The starting design was a 121-residue nanobody against RecR, a recombination protein from Leptospira borgpetersenii serovar Hardjo-bovis.

Target: MANHLLEEMVDALSSLPGIGRKSAFRISFHLLRLEQGHFNHFIHQLTNTKNKIKFCKRCGSYAETEICNICTSEKRDTHTFCVVEQPEDIFFIENTREFHGKYHVLNGVISPLEGIGPKDLRIKELLERIEPEQIKEVLVATNPTLEGDATADYLASQLKPLSVDVTRIAYGITVGGSIELADQYTLGRAIRSRLQL

Starting nanobody: QVQLVESGGALVQPGGSLRLSCAASGFTSRIKIMRWYRQAPGKEREWVAGILVGPGYKSYEDSVEGRFTISRDDARNTVYLQMNSLKPEDTAVYYCAALVKLSSGGSYEYWGQGTQVTVSS

Computed backbone of the complex, before any changes:
Amino acid sequence: MANHLLEEMVDALSSLPGIGRKSAFRISFHLLRLEQGHFNHFIHQLTNTKNKIKFCKRCGSYAETEICNICTSEKRDTHTFCVVEQPEDIFFIENTREFHGKYHVLNGVISPLEGIGPKDLRIKELLERIEPEQIKEVLVATNPTLEGDATADYLASQLKPLSVDVTRIAYGITVGGSIELADQYTLGRAIRSRLQL
Amino acid sequence: QVQLVESGGALVQPGGSLRLSCAASGFTSRIKIMRWYRQAPGKEREWVAGILVGPGYKSYEDSVEGRFTISRDDARNTVYLQMNSLKPEDTAVYYCAALVKLSSGGSYEYWGQGTQVTVSS
């Protein structure tokens, strides 16, 4: 029957990552059954977040203010950057509680095949932050892909003349995993990155 | 497919200002980067400015930085180039380009037909 409105709603929800058509139907029916006040509150929360979340002018992270809480924190190691591809990477690294420095978001990786060069990314801003913020170490946490590694190499070439230690996030076999189950690329990279005992 | 239509090119005096527009239509939801290029007579096309869709990061060629400003209206899928303090060296055909992520896994850059900017006394 005439479910044109329902189909449009389902199509919109299906466009979200991880949401298939069956799940989109279920979510649609749930939302349609909500009492109007609860529905309006749900929509308001989504809208409010989208409208108020911005990008930190210093590091490029998601922020509620012009400069994010990480960049203004005096409790952090102010001389170390962790460089990430996307703002959401910060959340994952923060959840480890292993990194206590500041961040810099590139907004991607250098990818000649994708038509993305260094000028498309926040690399100039990274270099300009080094001296004023007295940065001594830059940990490059781009993903272990061809492009992520190439970006790390490029950053190292630009940063080393500034007397900055450049380090690369280490990758290895999953904790609790086995050599048998690791893919060949990951295992090879883990061997190349072996540590001295 | 993505179609790009530039507008706003004109004849202006040195020191003047001009605003170019580029309206995108078609599969615009997959546009990753919008760029402006220019091509002066007898010269190769050169990059002028770019803007990342989403975070809105803007970048400029050195000779236009401080004089030109790129911006984007997400709702209208339109990118602008505000050109201030124009010089005769800025005379060129200005092209809009959109870098689009294809569903097949690659990327493709779509181009507009260009708009003429002439700076002369």

All structures and binding outcomes here were computed, not measured. Numbering is sequential along each chain and follows no antibody scheme.

The nanobody sat across a largely charged patch of loop and helix. Its CDR2 placed L52 against target N107, P55 against target F55 and N107, and Y57 along target D120, L121, R122 and E125. Binder R35 formed a salt bridge with target D120, while CDR3 met target E114 through L99, K101 and S107. From the framework, W47 rested on target K119 and E65 paired with target K124.

## Trial 1: P55T

P55T replaced the CDR2 proline lying against target F55 and N107. The mutant was predicted to underperform the starting design. Threonine kept only the F55 contact, and binder L99 left target E114, so reduced packing may have been the cost.

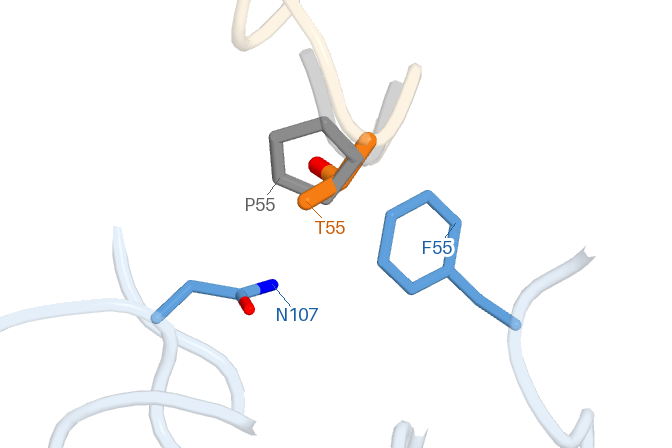
P55T, with the old side chain gray, the new one orange, and target F55 and N107 blue. The close-ups each come from a single predicted structure, whose polar contacts are dashed; a bond that most other predictions lack is treated as absent in the text.

## Trial 2: K101P

K101P removed the CDR3 lysine paired with target E114. It was predicted to be severely detrimental to binding. No reliable pose emerged, but proline both deletes the charge and constrains the backbone, and either could have mattered.

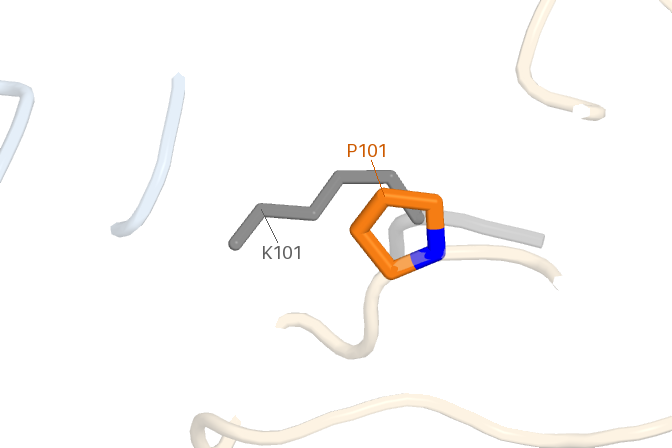
K101P, with the old binder overlaid on the new pose and no target residue near enough to draw.

## Trial 3: S59W

S59W changed a CDR2 serine that hydrogen-bonded to the backbone of target K119. The variant lost a great deal of predicted affinity. Its placement was uncertain; plausibly an indole could not fit where a small hydroxyl had approached the main chain.

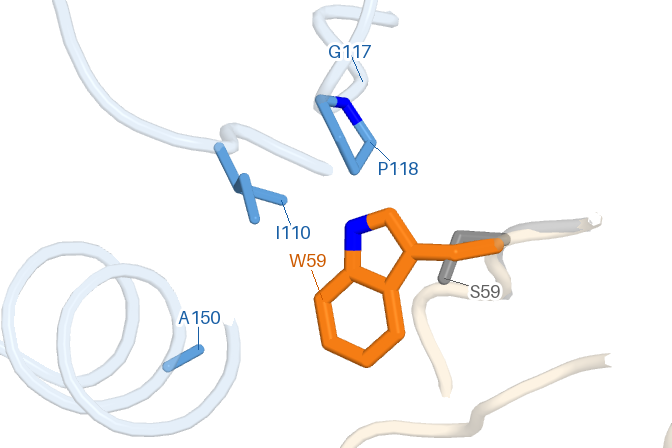
S59W near target I110, G117, P118 and A150, with the old binder overlaid on the new pose.

## Trial 4: S29F, L52K, G54A, P55V

Binder S29 in CDR1 had no stable contact, G54 grazed target F55, and L52 and P55 shared target N107. The variant engaged the target about as strongly as the start in the model. Binder K52 hydrogen-bonded to the N107 backbone, V55 touched only F55, and F29 and A54 found no partner. Gains and losses may have cancelled.

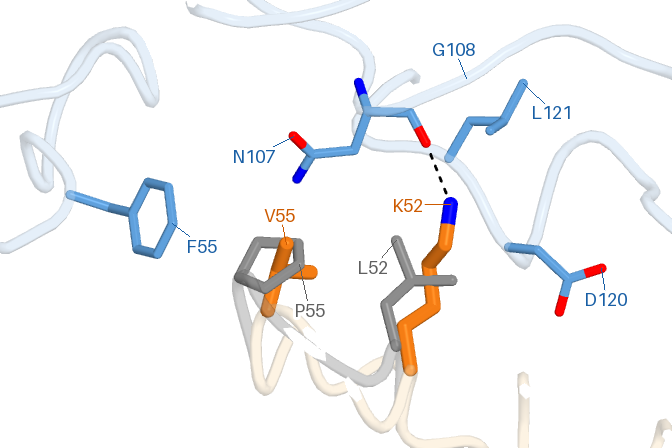
L52K and P55V with target F55, N107, G108, D120 and L121.

## Trial 5: I33Y, L52Q, Y108E

Binder I33 in CDR1 lay against target D120 and L52 against target N107, while Y108 in CDR3 had no regular partner. With these mutations, predicted engagement improved, and the variant became the current lead.

Binder Y33 spanned target I116 and D120 and hydrogen-bonded to the D120 backbone, Q52 bonded to the target N107 backbone, and E108 stayed free. Polar groups probably suited this accessible main chain better than pure hydrocarbon, though no mutation was isolated.

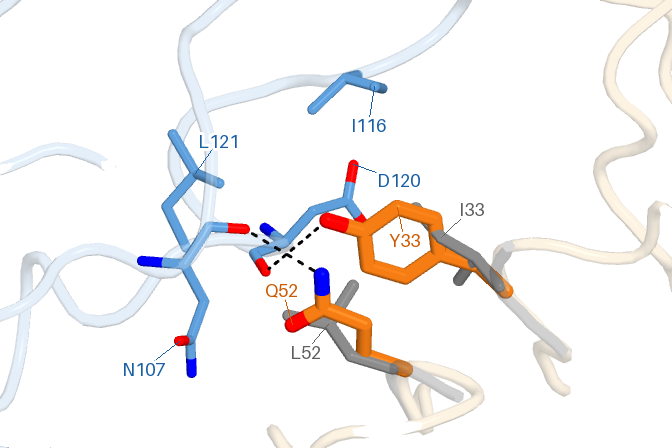
I33Y and L52Q with target N107, I116, D120 and L121.

## Trial 6: P55T

In the new lead, P55 still touched target F55 and N107. P55T was computed to be roughly affinity-neutral. Threonine now held both contacts, while binder Y33 lost its backbone hydrogen bond, suggesting that bond was dispensable here.

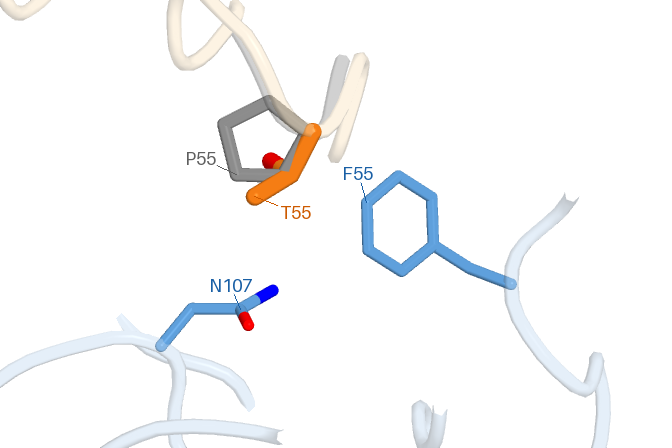
P55T beside target F55 and N107.

## Trial 7: K32N, K101I, S107Q

In the current lead, K32 of CDR1 and K101 both formed salt bridges with target E114, and S107 lay against it. The mutant was predicted to fall far short of the lead. It could not be placed reliably, plausibly because the glutamate had lost both positive partners.

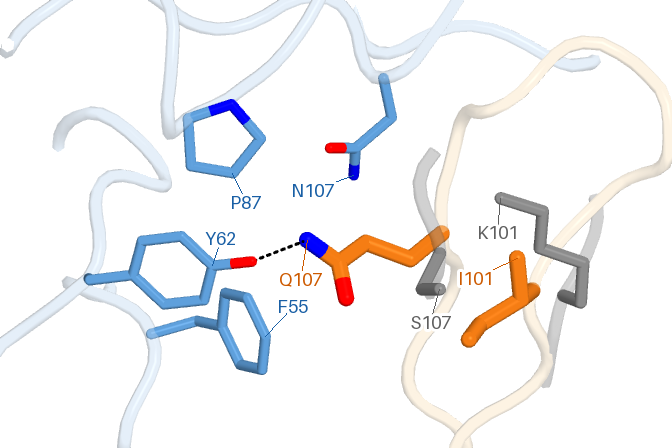
S107Q and K101I near target F55, Y62, P87 and N107, with the old binder overlaid on the new pose.

## Trial 8: K32Y, Y33M, L99Y, S107Y

Binder K32 and S107 met target E114, Y33 covered target I116 and D120, and L99 touched target G115. Together the mutations were predicted to be highly detrimental.

Binder Y32 turned to target N107, M33 kept only packing against D120, Y99 met I116, and Y107 stayed on E114. Binder K101 also lost its salt bridge. Aromatic packing and extra hydrogen bonds apparently could not replace the charge pairing.

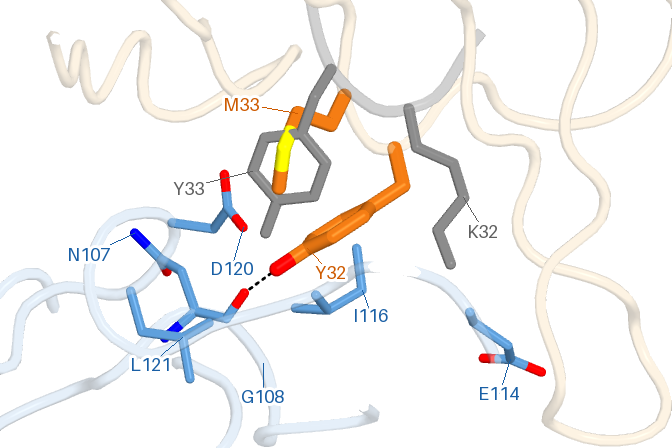
Y33M and K32Y with target N107, E114, I116 and D120.

## Trial 9: K32R

K32R exchanged one of the lysines paired with target E114 for arginine. The variant gained slightly in predicted affinity and became the current lead. The salt bridge persisted, and the longer reach and broader guanidinium group may have suited the carboxylate better.

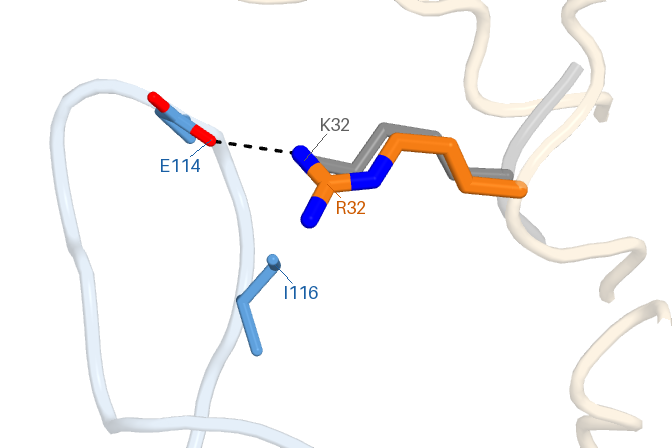
K32R with target E114 and I116.

## Trial 10: R32K, P55M, S59E, K101T

These mutations altered both charged partners of target E114, the proline on target F55, and the serine bonded to target K119. Modelled binding was far weaker than the lead's. No dependable pose remained. Losing the K101 charge and putting a carboxylate near target backbone were both plausible causes.

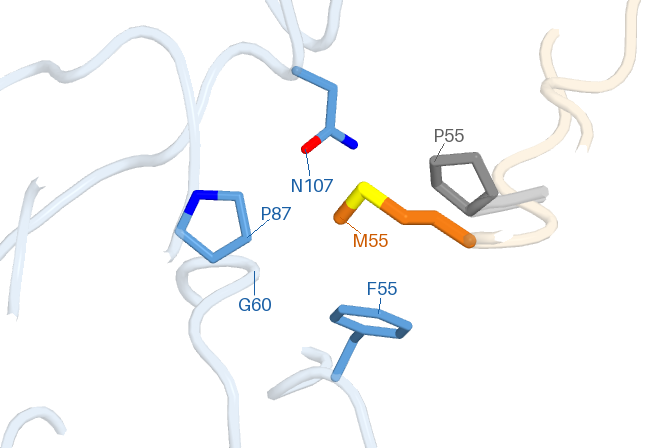
P55M near target F55, G60, P87 and N107.

## Trial 11: P55T

The proline against target F55 and N107 again became threonine, now alongside binder R32. The target was predicted to be engaged about as well as by the lead. Both contacts survived; binder Q52 gained a hydrogen bond to N107 and Y33 lost its own to target D120, perhaps an even trade.

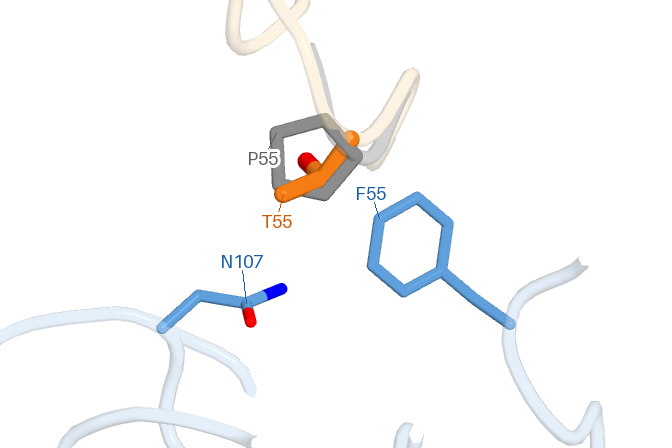
P55T with target F55 and N107.

## Trial 12: R32M, P55M, Y57M, K101H

Binder R32 and K101 held target E114, P55 touched target F55 and N107, and Y57 hydrogen-bonded to target E125 and the L121 backbone. The combination sharply reduced computed affinity. The pose was unresolved, but removing two positive charges along with the broadly engaged tyrosine probably weakened separate parts of the interface.

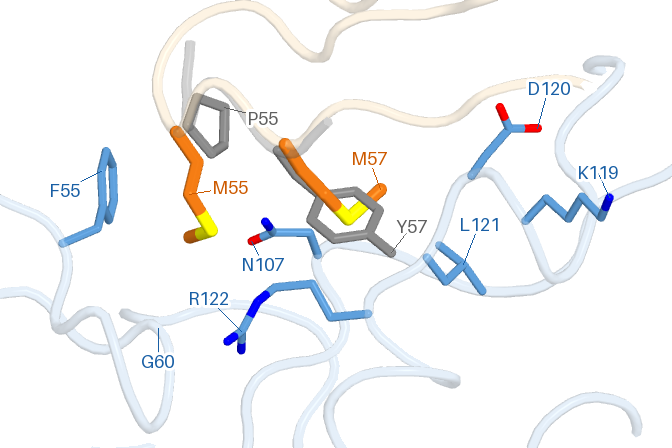
Y57M and P55M near target F55, N107, K119, D120, L121 and R122.

## Trial 13: R32K, Y33I, Q52R, K101R

This set changed both basic partners of target E114, the tyrosine on target I116 and D120, and the glutamine bonded to target N107. The mutant was predicted to underperform the lead. Both salt bridges remained and binder R52 bonded to the N107 and D120 backbones, but I33 missed I116 and P55 left N107. That lost packing may have contributed.

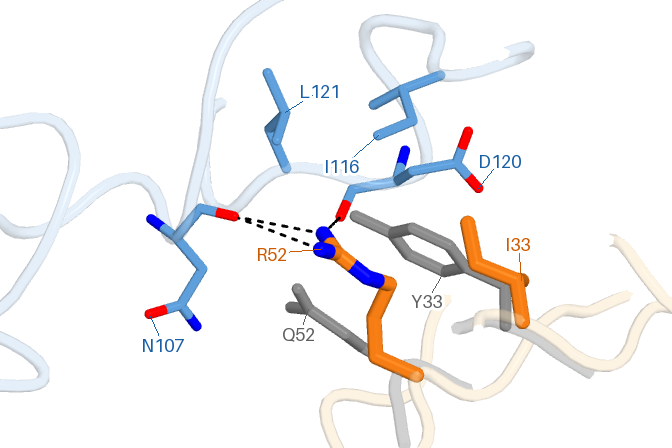
Y33I and Q52R with target N107, I116, D120 and L121.

## Trial 14: K101R

Here only the CDR3 lysine paired with target E114 changed. K101R was predicted to be detrimental. Arginine kept the bridge and binder D62 gained one to target K124, so the contacts did not explain the loss. Charge alone was apparently insufficient at this position.

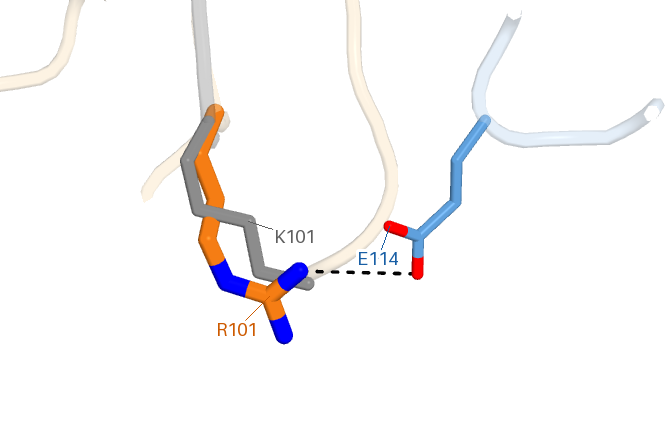
K101R with target E114.

## Trial 15: Y33I, G54A, P55V, E109L

Binder Y33 covered target I116 and D120, G54 and P55 bordered target F55, and E109 in CDR3 had no lasting contact. The variant roughly kept the lead's predicted affinity. Binder I33 gave up I116 and the D120 backbone bond, but Q52 picked up that backbone, possibly compensating. Valine preserved the proline's contacts.

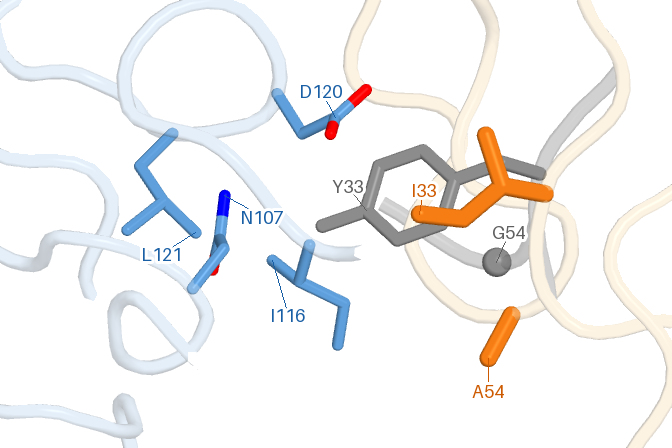
Y33I and G54A with target N107, I116, D120 and L121.

## Trial 16: Q52K, P55V, E109Q

Binder Q52 bonded to the backbone of target N107, P55 touched N107 and target F55, and E109 was unengaged. The variant bound about as strongly as the lead in the model. Valine touched only F55, while lysine retained the backbone bond, suggesting that either donor could serve.

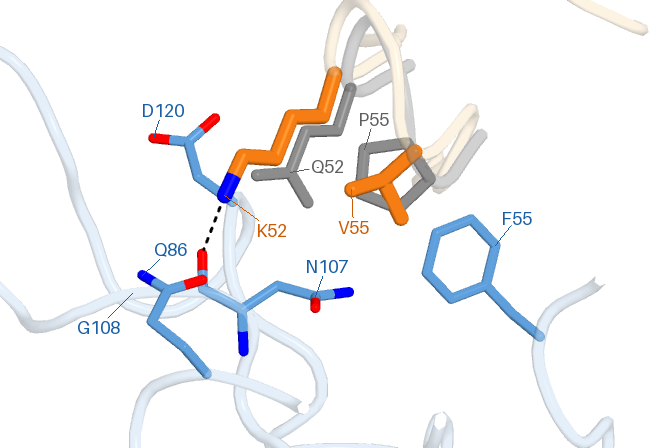
Q52K and P55V with target F55, Q86, N107, G108 and D120.

## Trial 17: T28I, Y33I, P55V, K58T

Besides the packing residues Y33 and P55, this trial changed binder T28, unengaged in CDR1, and K58, which brushed target E125 from CDR2. Predicted engagement matched the lead's. Binder I33 again lost target I116 while Q52 reached the target D120 backbone, perhaps offsetting it. Contacts at the other mutated positions were unchanged.

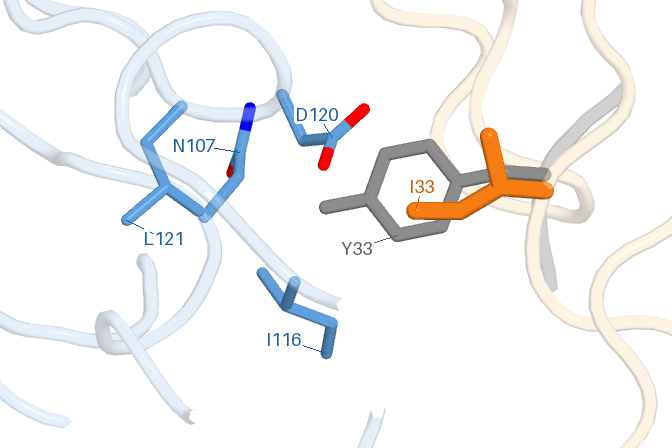
Y33I with target N107, I116, D120 and L121.

## Trial 18: G54A, P55V, K58T

Binder G54 and K58 skimmed target F55 and E125 respectively, and P55 lay on target F55 and N107. The combination was computed to reduce affinity. Valine kept its packing, but both glancing contacts and the binder Y33 hydrogen bond disappeared. Similar losses had been tolerated before, so the cause was unclear.

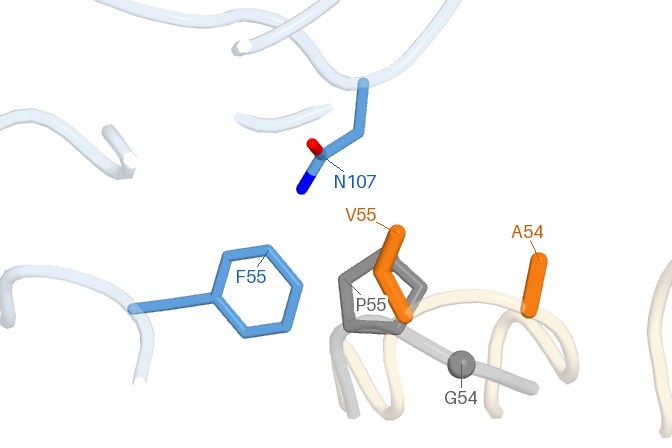
P55V and G54A with target F55 and N107.

## Trial 19: T28I, P55T, K58T, E109Q

Binder T28 and E109 had no stable partners, P55 rested on target F55 and N107, and K58 grazed target E125. The mutant was predicted to outbind the current lead and replaced it. Binder T55 kept both contacts, and the other new residues made no steady ones. The contacts did not explain the gain, and P55T alone had been neutral on this background.

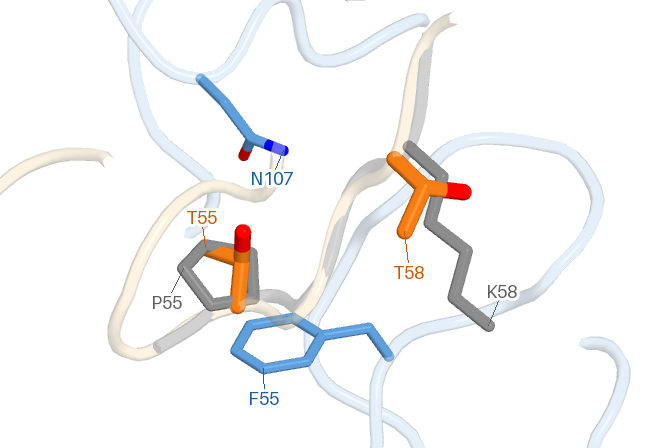
P55T and K58T with target F55 and N107.

## The final design

The best design came from trial 19 and carried T28I, K32R, I33Y, L52Q, P55T, K58T, Y108E and E109Q. Its predicted binding was far better than the start's, with moderate confidence in the interface.

Final nanobody: QVQLVESGGALVQPGGSLRLSCAASGFISRIRYMRWYRQAPGKEREWVAGIQVGTGYTSYEDSVEGRFTISRDDARNTVYLQMNSLKPEDTAVYYCAALVKLSSGGSEQYWGQGTQVTVSS

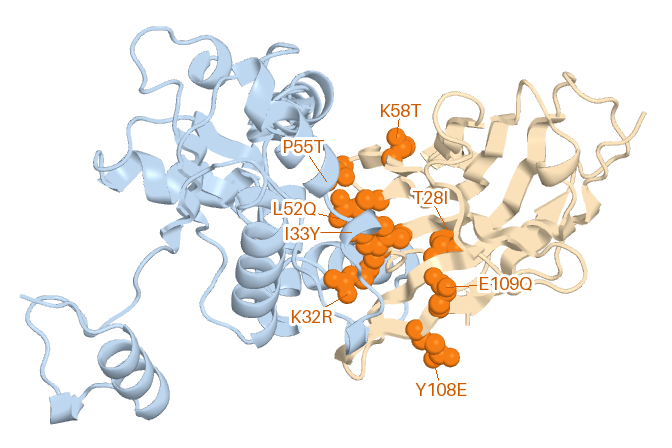
The final complex, with the target pale blue, the binder pale orange, and side chains changed from the start as orange spheres.

## What this target wants

The predictions favored positive charge around target E114, with arginine slightly preferred at binder position 32 and lysine preferred at 101. Every variant replacing K101 did worse, although its salt bridge was not among the final model's contacts.

In the center, they favored binder Y33 over target I116 and D120 together with a hydrogen-bond donor at 52 for the target N107 backbone, though isoleucine at 33 was tolerated in some combinations. Binder position 55 took a compact proline, threonine or valine against target F55, depending on its neighbors. Binder R35, W47, Y57 and S59 kept their original contacts, and in the final model framework E61, D62 and E65 paired with target K119 and K124. Of these, only S59 was tested alone.

The predictions argued most strongly against stripping the positive partners from target E114, putting proline at binder position 101, or putting a side chain as bulky as tryptophan at 59.